Designing a minibinder against the toxin RelE

The target is the toxin RelE from Bifidobacterium, and the sequence used here may represent just one domain of the protein.

Target sequence: MLEFEVCASADGSSPFREWMDGLDRRERAKVYATIRNVERYGIGTALRNEWVKKLDADIWEVRAQFGGNAQRAPFFFVCGNTCVIAHGFSKKTPKTPRRELRRAHRIMARYKEERDAYGTI

The binding site is mostly helical. Target helices supply the basic residues R17, R25, R26, R28, K30, R36 and R40, along with A29, Y32, A33, N37 and Y41. A strand contributes F66, and a loop contributes W51. Every structure and binding outcome described here is computed, and none has been measured.

The starting design is an 83-residue minibinder: MKAKGAKLYISENKVYMKFINENGEEKIEALDFLTFEVKESSEEELEEFLENEDQVVEEFDPASDEELDDIMFDYVEEYLKKR

Predicted structure:
């Protein structure tokens, strides 16, 4: 139903994948399971199960909890059913830090600028 | 003591693990991908699951109960990456 892509930097690296590599294996598995659940069951079910949350007009986040730590992956929608994961972070407080939201917006802006440069909007 | 002869039965929704724990007891456990909680299960539940096919089967010999769990989560992560 939905399809998640992961945003890459110019050198081919991915902030999301680098962050994932630093997680415990159980935390990583839970993040992947949550993303798959959102893809399979769609945004409505994902909202009801609190697998995602809308942070503002453009930015959403995947919400995966395992043990005492909360894992978050900000993402945005593009054309069709495609979602692009900007990055990931581990949440120590109930609120998403302002810097993580700003980072997601910068990544989204870069993504859209590169897309405009190569094709018709 | 080592767990011996562990088997994983992995589907799109959950995994069953059949193994012998460090105490020598035969155990069946299941991890549901929606809840992500490991729960004790039974031979009857495993047999019902196997009849609703499309699982991947993995076998391994873990050195400990902790390694058993680590290997199980590694297989689960790999399965979920592929979808």
């Amino acid at each position: 139903m939905l399809e998640f892509e992961v945003c890459a930097s110019a050198d081919g690296s991915s902030p999301f994948r680098e962050w994932m590599d630093g997680l415990d294996r159980r935390e990583r598995a839970k993040v992947y399971a949550t993303i798959r659940n959102v893809e399979r069951y769609g945004i409505g079910t994902a909202l009801r199960n609190e697998w995602v949350k809308k942070l503002d007009a453009d930015i959403w986040e995947v919400r995966a909890q395992f043990g005492g730590n909360a894992q978050r992956a900000p993402f945005f929608f593009v054309c069709g059913n495609t979602c692009v994961i900007a990055h990931g972070f581990s949440k120590k407080t109930p609120k998403t830090p302002r810097r993580e939201l700003r980072r997601a917006h910068r990544i989204m802006a870069r993504y859209k600028e590169e897309r405009d440069a190569y094709g018709t909007i | 003591m080592k767990a011996k002869g562990a088997k994983l039965y992995i589907s799109e929704n959950k995994v069953y693990m059949k193994f012998i724990n460090e105490n020598g007891e035969e155990k069946i456990e299941a991890l549901d991908f929606l809840t992500f909680e490991v729960k004790e299960s039974s031979e009857e539940e495993l047999e019902e699951f196997l009849e609703n096919e499309d699982q991947v089967v993995e076998e391994f010999d873990p050195a400990s109960d902790e390694e058993l769990d680590d290997i199980m989560f590694d297989y689960v992560e790999e399965y979920l990456k592929k979808r």

It meets the target through its loops and its second helix. In the loops, binder E12 and N13 contact target R40, binder F33 makes a backbone hydrogen bond with target N37, and binder L34 lies against target Y41 and W51. Binder F36 sits among target A29, K30, A33 and F66. Along helix 2, binder D70, F73, D74, E77, L80 and K81 follow the target surface from R25 to R36. Each variant is made from, and compared with, the parent sequence, meaning the best design up to that point.

Variant 1. For E66I+E77K, predicted binding to the target is much lower. Both positions lie in binder helix 2. In the parent sequence, E66 has no stable contact, while E77 rests against target R28, A29 and Y32 and forms a salt bridge with R28. The variant cannot be placed reliably on the target, so its contacts are unknown. A lysine facing an arginine would turn attraction into repulsion, a plausible cause, although E66I may contribute. Neither substitution is kept.

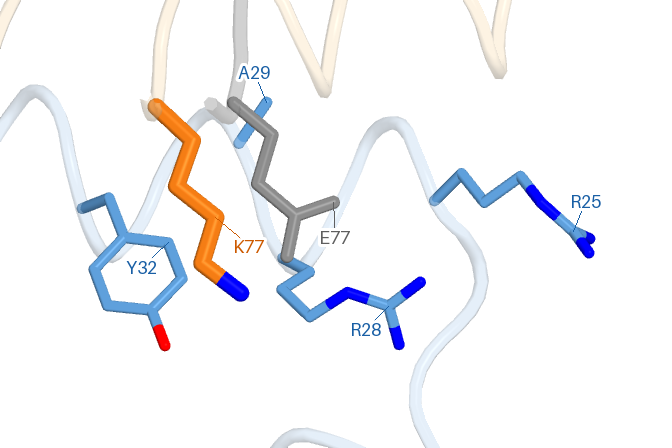
Binder E77K is shown with target R25, R28, A29 and Y32, with the old side chain in gray, the new one in orange and target residues in blue. Each close-up shows one of several predicted models, with close polar atoms joined by dashes; the description keeps to bonds found in a majority of the models.

Variant 2. F36D+K39Y+D69I+I71A is flagged for a large predicted loss of affinity. Binder K39, in a loop, and I71, in helix 2, have no lasting contacts in the parent sequence, and D69 only grazes target R26. Binder F36, however, covers a largely nonpolar patch, where an aspartate would have to shed water with little compensation. That makes F36D the leading suspect, though four simultaneous changes and an unresolved binding mode leave the cause open. The parent sequence stays.

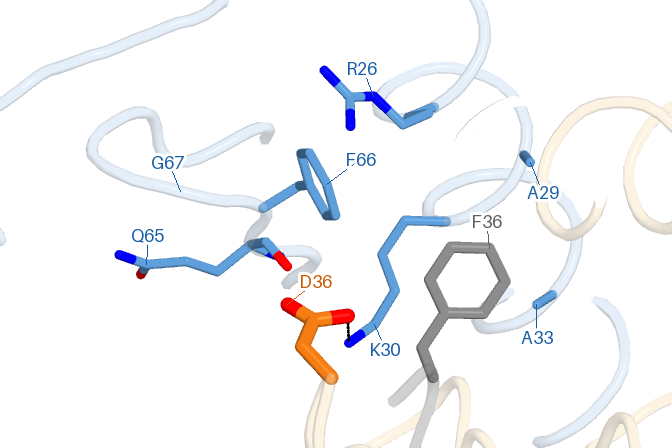
Binder F36D is shown with target R26, A29, K30, A33, Q65, F66 and G67.

Variant 3. One would expect I71H+L80M to bind the target more weakly than the parent sequence does. Of these two helix 2 residues, only L80 steadily touches the target, at Y32, A33 and R36. Methionine is also hydrophobic, but it is unbranched and more flexible, and may fill that space less well. Histidine at 71 could instead disturb the binder itself. No dependable model of the complex separates these possibilities, and the pair is dropped.

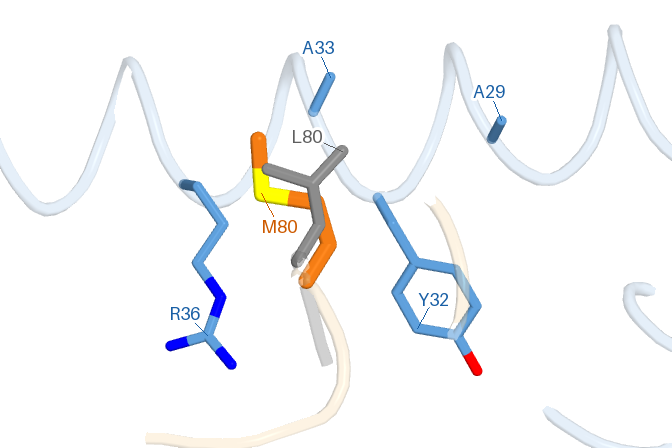
Binder L80M is shown with target A29, Y32, A33 and R36.

Variant 4. With D70N, predicted binding is improved. In helix 2, binder D70 lies against target R25, makes a backbone hydrogen bond with it, and forms a salt bridge with target R26. Asparagine has nearly the same shape but no charge. It gives up the salt bridge, preserves the R25 contacts and adds a further hydrogen bond to R25. The exchange appears worthwhile in this setting, and D70N enters the parent sequence.

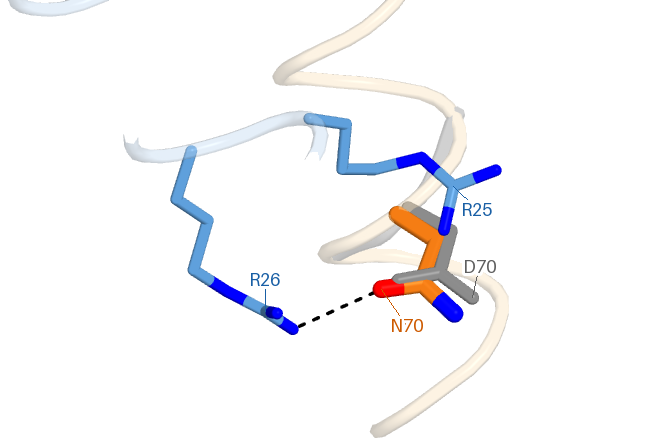
Binder D70N is shown with target R25 and R26.

Variant 5. For the binder carrying F33N+F36R+F73G+D74S, modelled association is strongly disfavored relative to the parent sequence. All four original residues touch the target: F33 and F36 from the loop, F73 against target R25 and R26, and D74 through a salt bridge with R25. The variant finds no convincing placement. It removes three aromatic rings and an acid, brings an arginine to a basic surface, and puts a flexible glycine in a helix. Any of these could hurt, and none is kept.

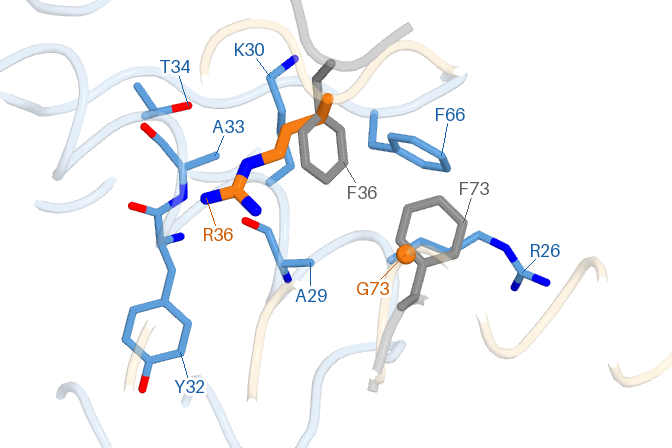
Binder F36R and F73G, laid onto the earlier design's pose, are shown with target R26, A29, K30, Y32, A33, T34 and F66.

Variant 6. For I28V+F36G+A63E+N70D, computed binding is much lower. Binder I28, in strand 3, and A63, in a loop, have no regular target partners, and N70D restores the starting residue. Glycine at 36 removes the whole side chain that covers target A29, K30, A33 and F66. That is the likeliest source of so large a loss, though the variant's own contacts cannot be assigned. The parent sequence is unchanged.

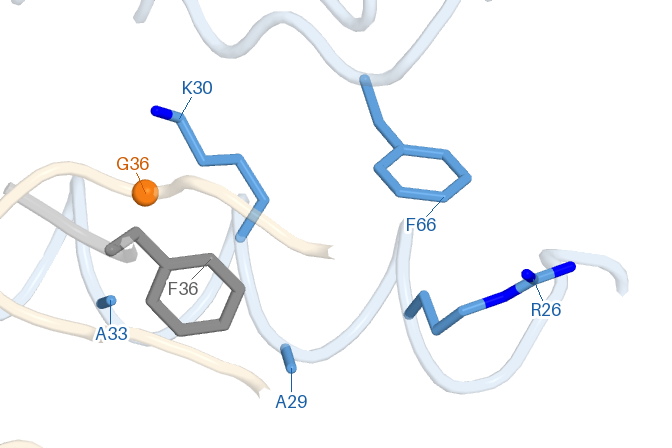
Binder F36G is shown with target R26, A29, K30, A33 and F66.

Variant 7. F73Y+K81R is flagged for a predicted gain in affinity. Both are conservative changes in helix 2. Binder Y73 lies against target R25 and R26 as phenylalanine does, and binder R81 takes over lysine's contact with target Y32. Tyrosine rings and the flat, charged ends of arginines often stack well, which might help at either position, but the unchanged contacts do not explain the gain. Both substitutions are carried forward.

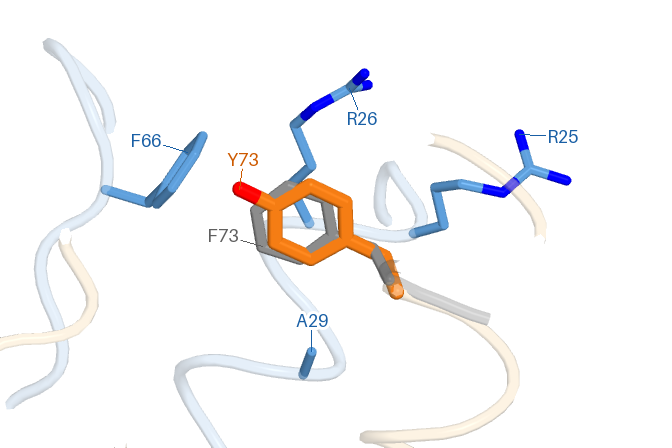
Binder F73Y is shown with target R25, R26, A29 and F66.

Variant 8. One would expect F33I+R81K to bind far more weakly than the parent sequence. Binder position 33 loses its backbone hydrogen bond with target N37, and the isoleucine only brushes target A33 and N37. Binder K81 still meets target Y32. Elsewhere, binder L34 and N70 pick up backbone hydrogen bonds with target N37 and R25, respectively, while binder E77 loses touch with target A29. Isoleucine branches close to the backbone and may reshape the loop, but its effect cannot be separated from that of R81K. Both are discarded.

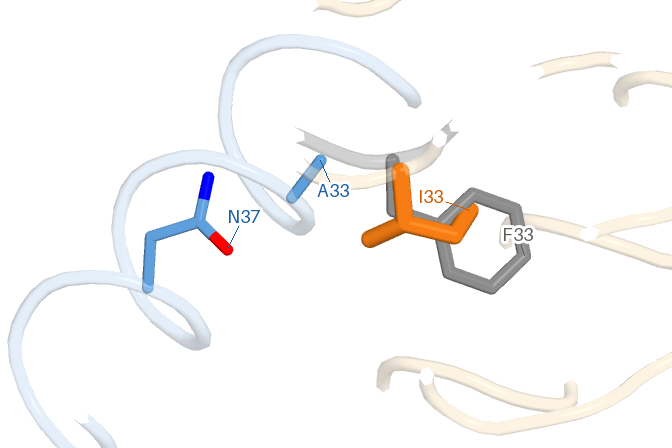
Binder F33I is shown with target A33 and N37.

Variant 9. With N13S+L34I, binding is predicted to improve. In the current parent model, binder L34 contacts only target W51, whereas I34 reaches both Y41 and W51. Binder position 13 stays at the fringe of target R40, and binder E12 stops packing against that arginine. A better hydrophobic fit to the two aromatic rings is a reasonable explanation, although L34I is not tested alone. Both loop substitutions join the parent sequence.

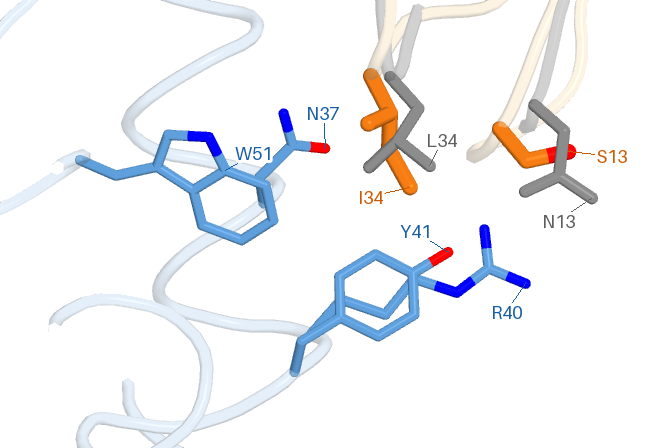
Binder L34I and N13S are shown with target N37, R40, Y41 and W51.

Variant 10. For the binder carrying Y73F+E77M, predicted association is strongly disfavored. Binder F73 retains the contacts with target R25 and R26, and binder M77 still lies against target R28, A29 and Y32. What disappears is the salt bridge with R28. This suggests that position 77 needs charge as well as shape, though losing the hydroxyl at 73 may also matter. The parent sequence keeps Y73 and E77.

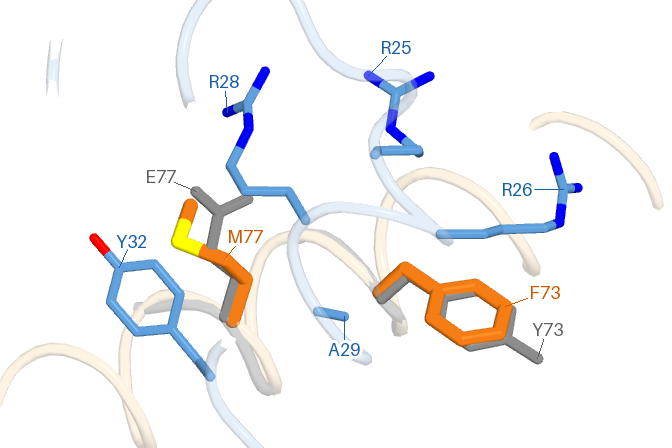
Binder E77M and Y73F are shown with target R25, R26, R28, A29 and Y32.

Variant 11. For E77W+R81L, modelled binding is much lower. No trustworthy arrangement of the complex emerges. Tryptophan is bulky and cannot replace the salt bridge from binder E77 to target R28, while leucine lacks the reach and charge that binder R81 offers target Y32. Added hydrophobicity seems a poor trade here, and neither change is retained.

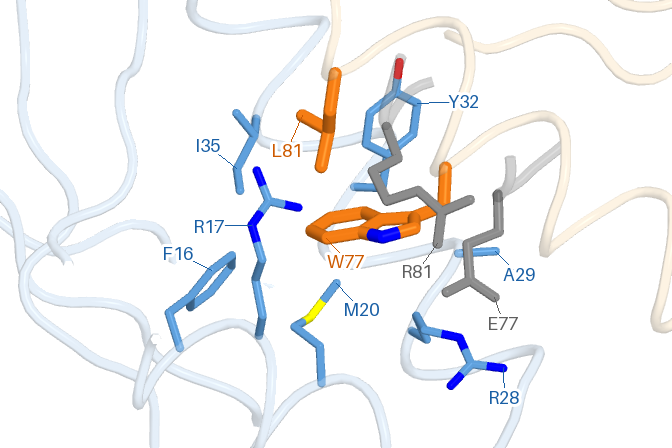
Binder E77W and R81L are shown with target F16, R17, M20, R28, A29, Y32 and I35.

Variant 12. E12P+N23K+D69E+N70D is flagged for a computed gain in affinity. In the binder loops, P12 only skims target R40, and position 23 stays without a stable contact. In helix 2, D69 has no steady partner, but the longer E69 forms a salt bridge with target R26. Binder D70 exchanges asparagine's extra hydrogen bond for a salt bridge with target R25, and binder R81 gains a backbone hydrogen bond with target R36. Variant 4 favors asparagine at 70, so aspartate may work better once E69 engages R26, or the other changes may outweigh its cost. All four are carried forward.

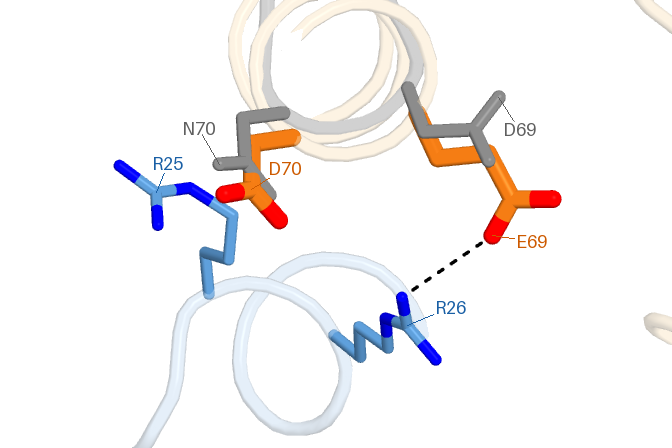
Binder N70D and D69E are shown with target R25 and R26.

Variant 13. One would expect S13N+I34N+Y73Q+R81V to bind much more weakly than the parent sequence. Binder S13 is peripheral, but I34 contacts target Y41 and W51, Y73 contacts target R25 and R26, and R81 contacts target Y32 and R36. Polar amides at 34 and 73 and a short valine at 81 could weaken all three areas. The variant's placement is too uncertain to say which matters most, and it is set aside.

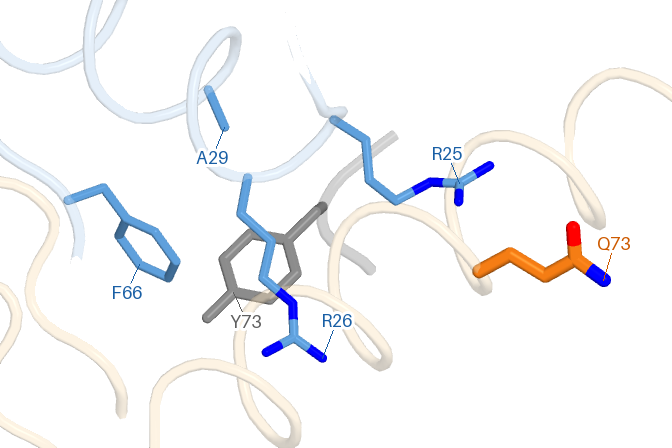
Binder Y73Q, laid onto the earlier design's pose, is shown with target R25, R26, A29 and F66.

Variant 14. With S13T+Y16L, predicted binding is essentially untouched. Binder S13 only brushes target R40 and Y41, while threonine, with its extra methyl group, settles against R40. Binder position 16, in strand 2, makes no consistent contact either way. An added contact at the edge of an interface evidently need not bring a net benefit. The parent sequence stays.

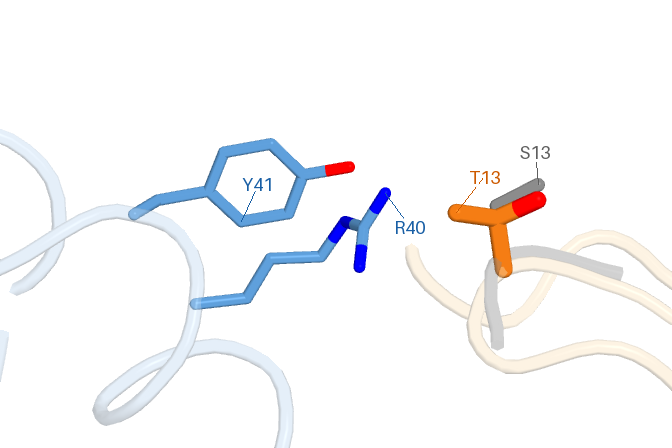
Binder S13T is shown with target R40 and Y41.

Variant 15. For the binder carrying F36D, computed association is strongly disfavored relative to the parent sequence. This substitution alone is enough to leave the complex without a well-defined arrangement, supporting the suspicion raised by variant 2. Phenylalanine presumably suits target A29, A33, F66 and the hydrocarbon stem of K30 because it buries nonpolar surface. Even a strongly basic site can contain a patch that disfavors an acid. Binder F36 is retained.

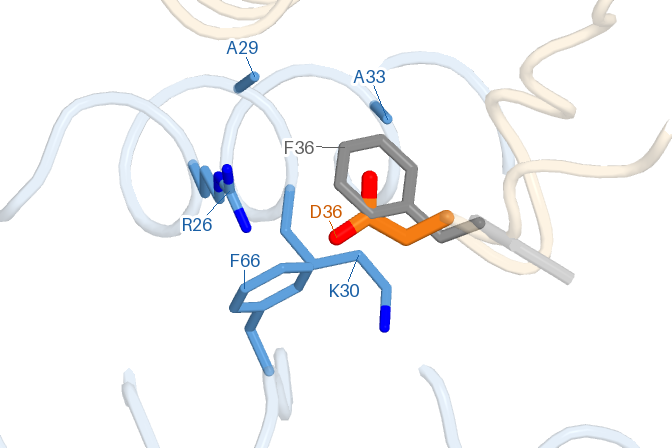
Binder F36D, laid onto the earlier design's pose, is shown with target R26, A29, K30, A33 and F66.

Variant 16. For P12E+I34S, predicted binding is much lower. Binder position 12 makes only glancing contact with target R40 as either residue. At 34, isoleucine's packing against target Y41 and W51 gives way to a serine that scarcely reaches target N37 and W51. The lost hydrophobic contact is the more evident explanation, though removing proline could also loosen its loop. Neither substitution is kept.

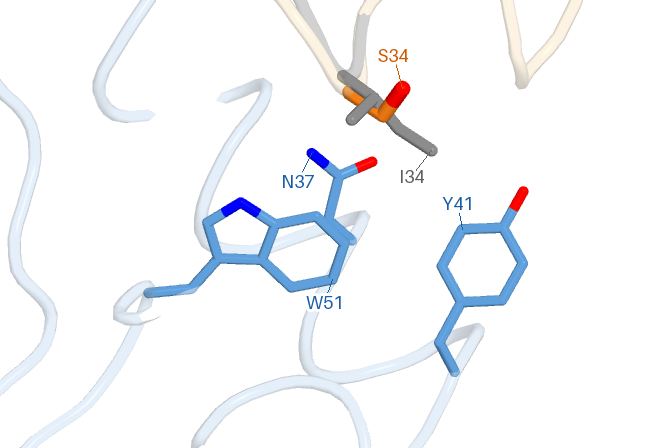
Binder I34S is shown with target N37, Y41 and W51.

Variant 17. V15A+A30V is flagged as making little difference to predicted affinity. These binder positions lie in strands 2 and 3, and neither has a stable target contact before or after. Modest changes in size appear to be tolerated there, and the parent sequence stays as it is.

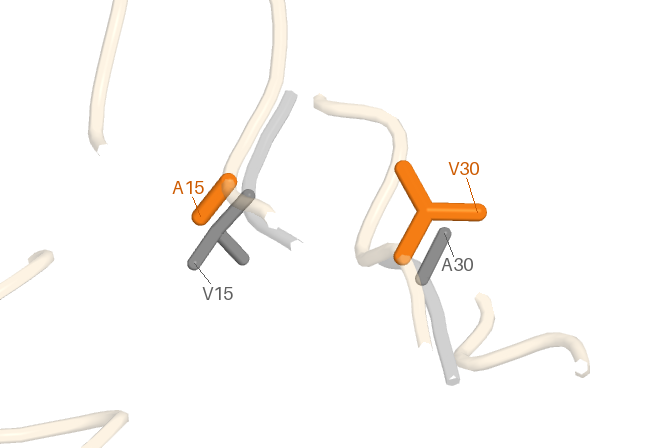
Binder V15A and A30V are shown, with no target residue close enough to be drawn.

The best design overall is variant 12, which has a confidently modelled interface and is predicted to bind far better than the starting design. It differs from the start by E12P+N13S+N23K+L34I+D69E+F73Y+K81R, with position 70 back at its original aspartate.

Final sequence: MKAKGAKLYISPSKVYMKFINEKGEEKIEALDFITFEVKESSEEELEEFLENEDQVVEEFDPASDEELEDIMYDYVEEYLRKR

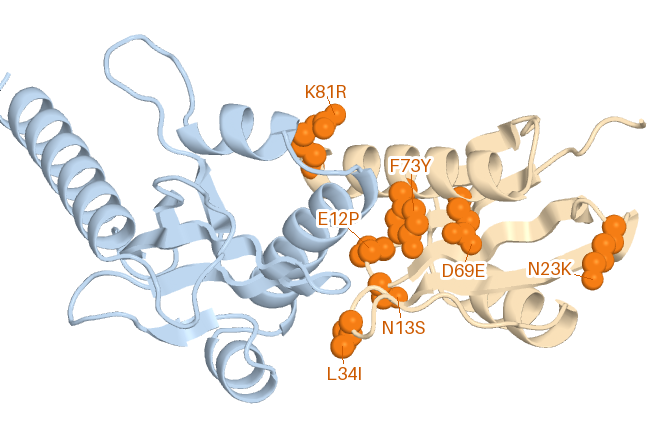
The whole final complex is shown with the target in pale blue, the binder in pale orange and the side chains that differ from the start as orange spheres.

Against this target, the predictions favor a hydrophobic loop working alongside an acidic helix. In the loop, they favor phenylalanine at binder position 36 over target A29, K30, A33 and F66, and a branched hydrophobic residue such as isoleucine at 34 against target Y41 and W51. They also favor keeping binder F33, with its backbone hydrogen bond to target N37.

Along helix 2, the favored design matches acids to arginines: binder E69 with target R26, binder D70 and D74 with target R25, and binder E77 with target R28. Position 70 also accepts asparagine, which does better in the starting background. Binder Y73 offers an aromatic face to target R25 and R26, while binder L80 and R81 provide a branched hydrophobic side chain and a long basic one near target Y32 and R36.

The predictions argue most directly against aspartate at binder position 36, since that substitution is tested alone. From grouped substitutions, they also suggest avoiding glycine or arginine at 36, small or polar residues at 34, replacement of F33, and any loss or reversal of the negative charge at 77.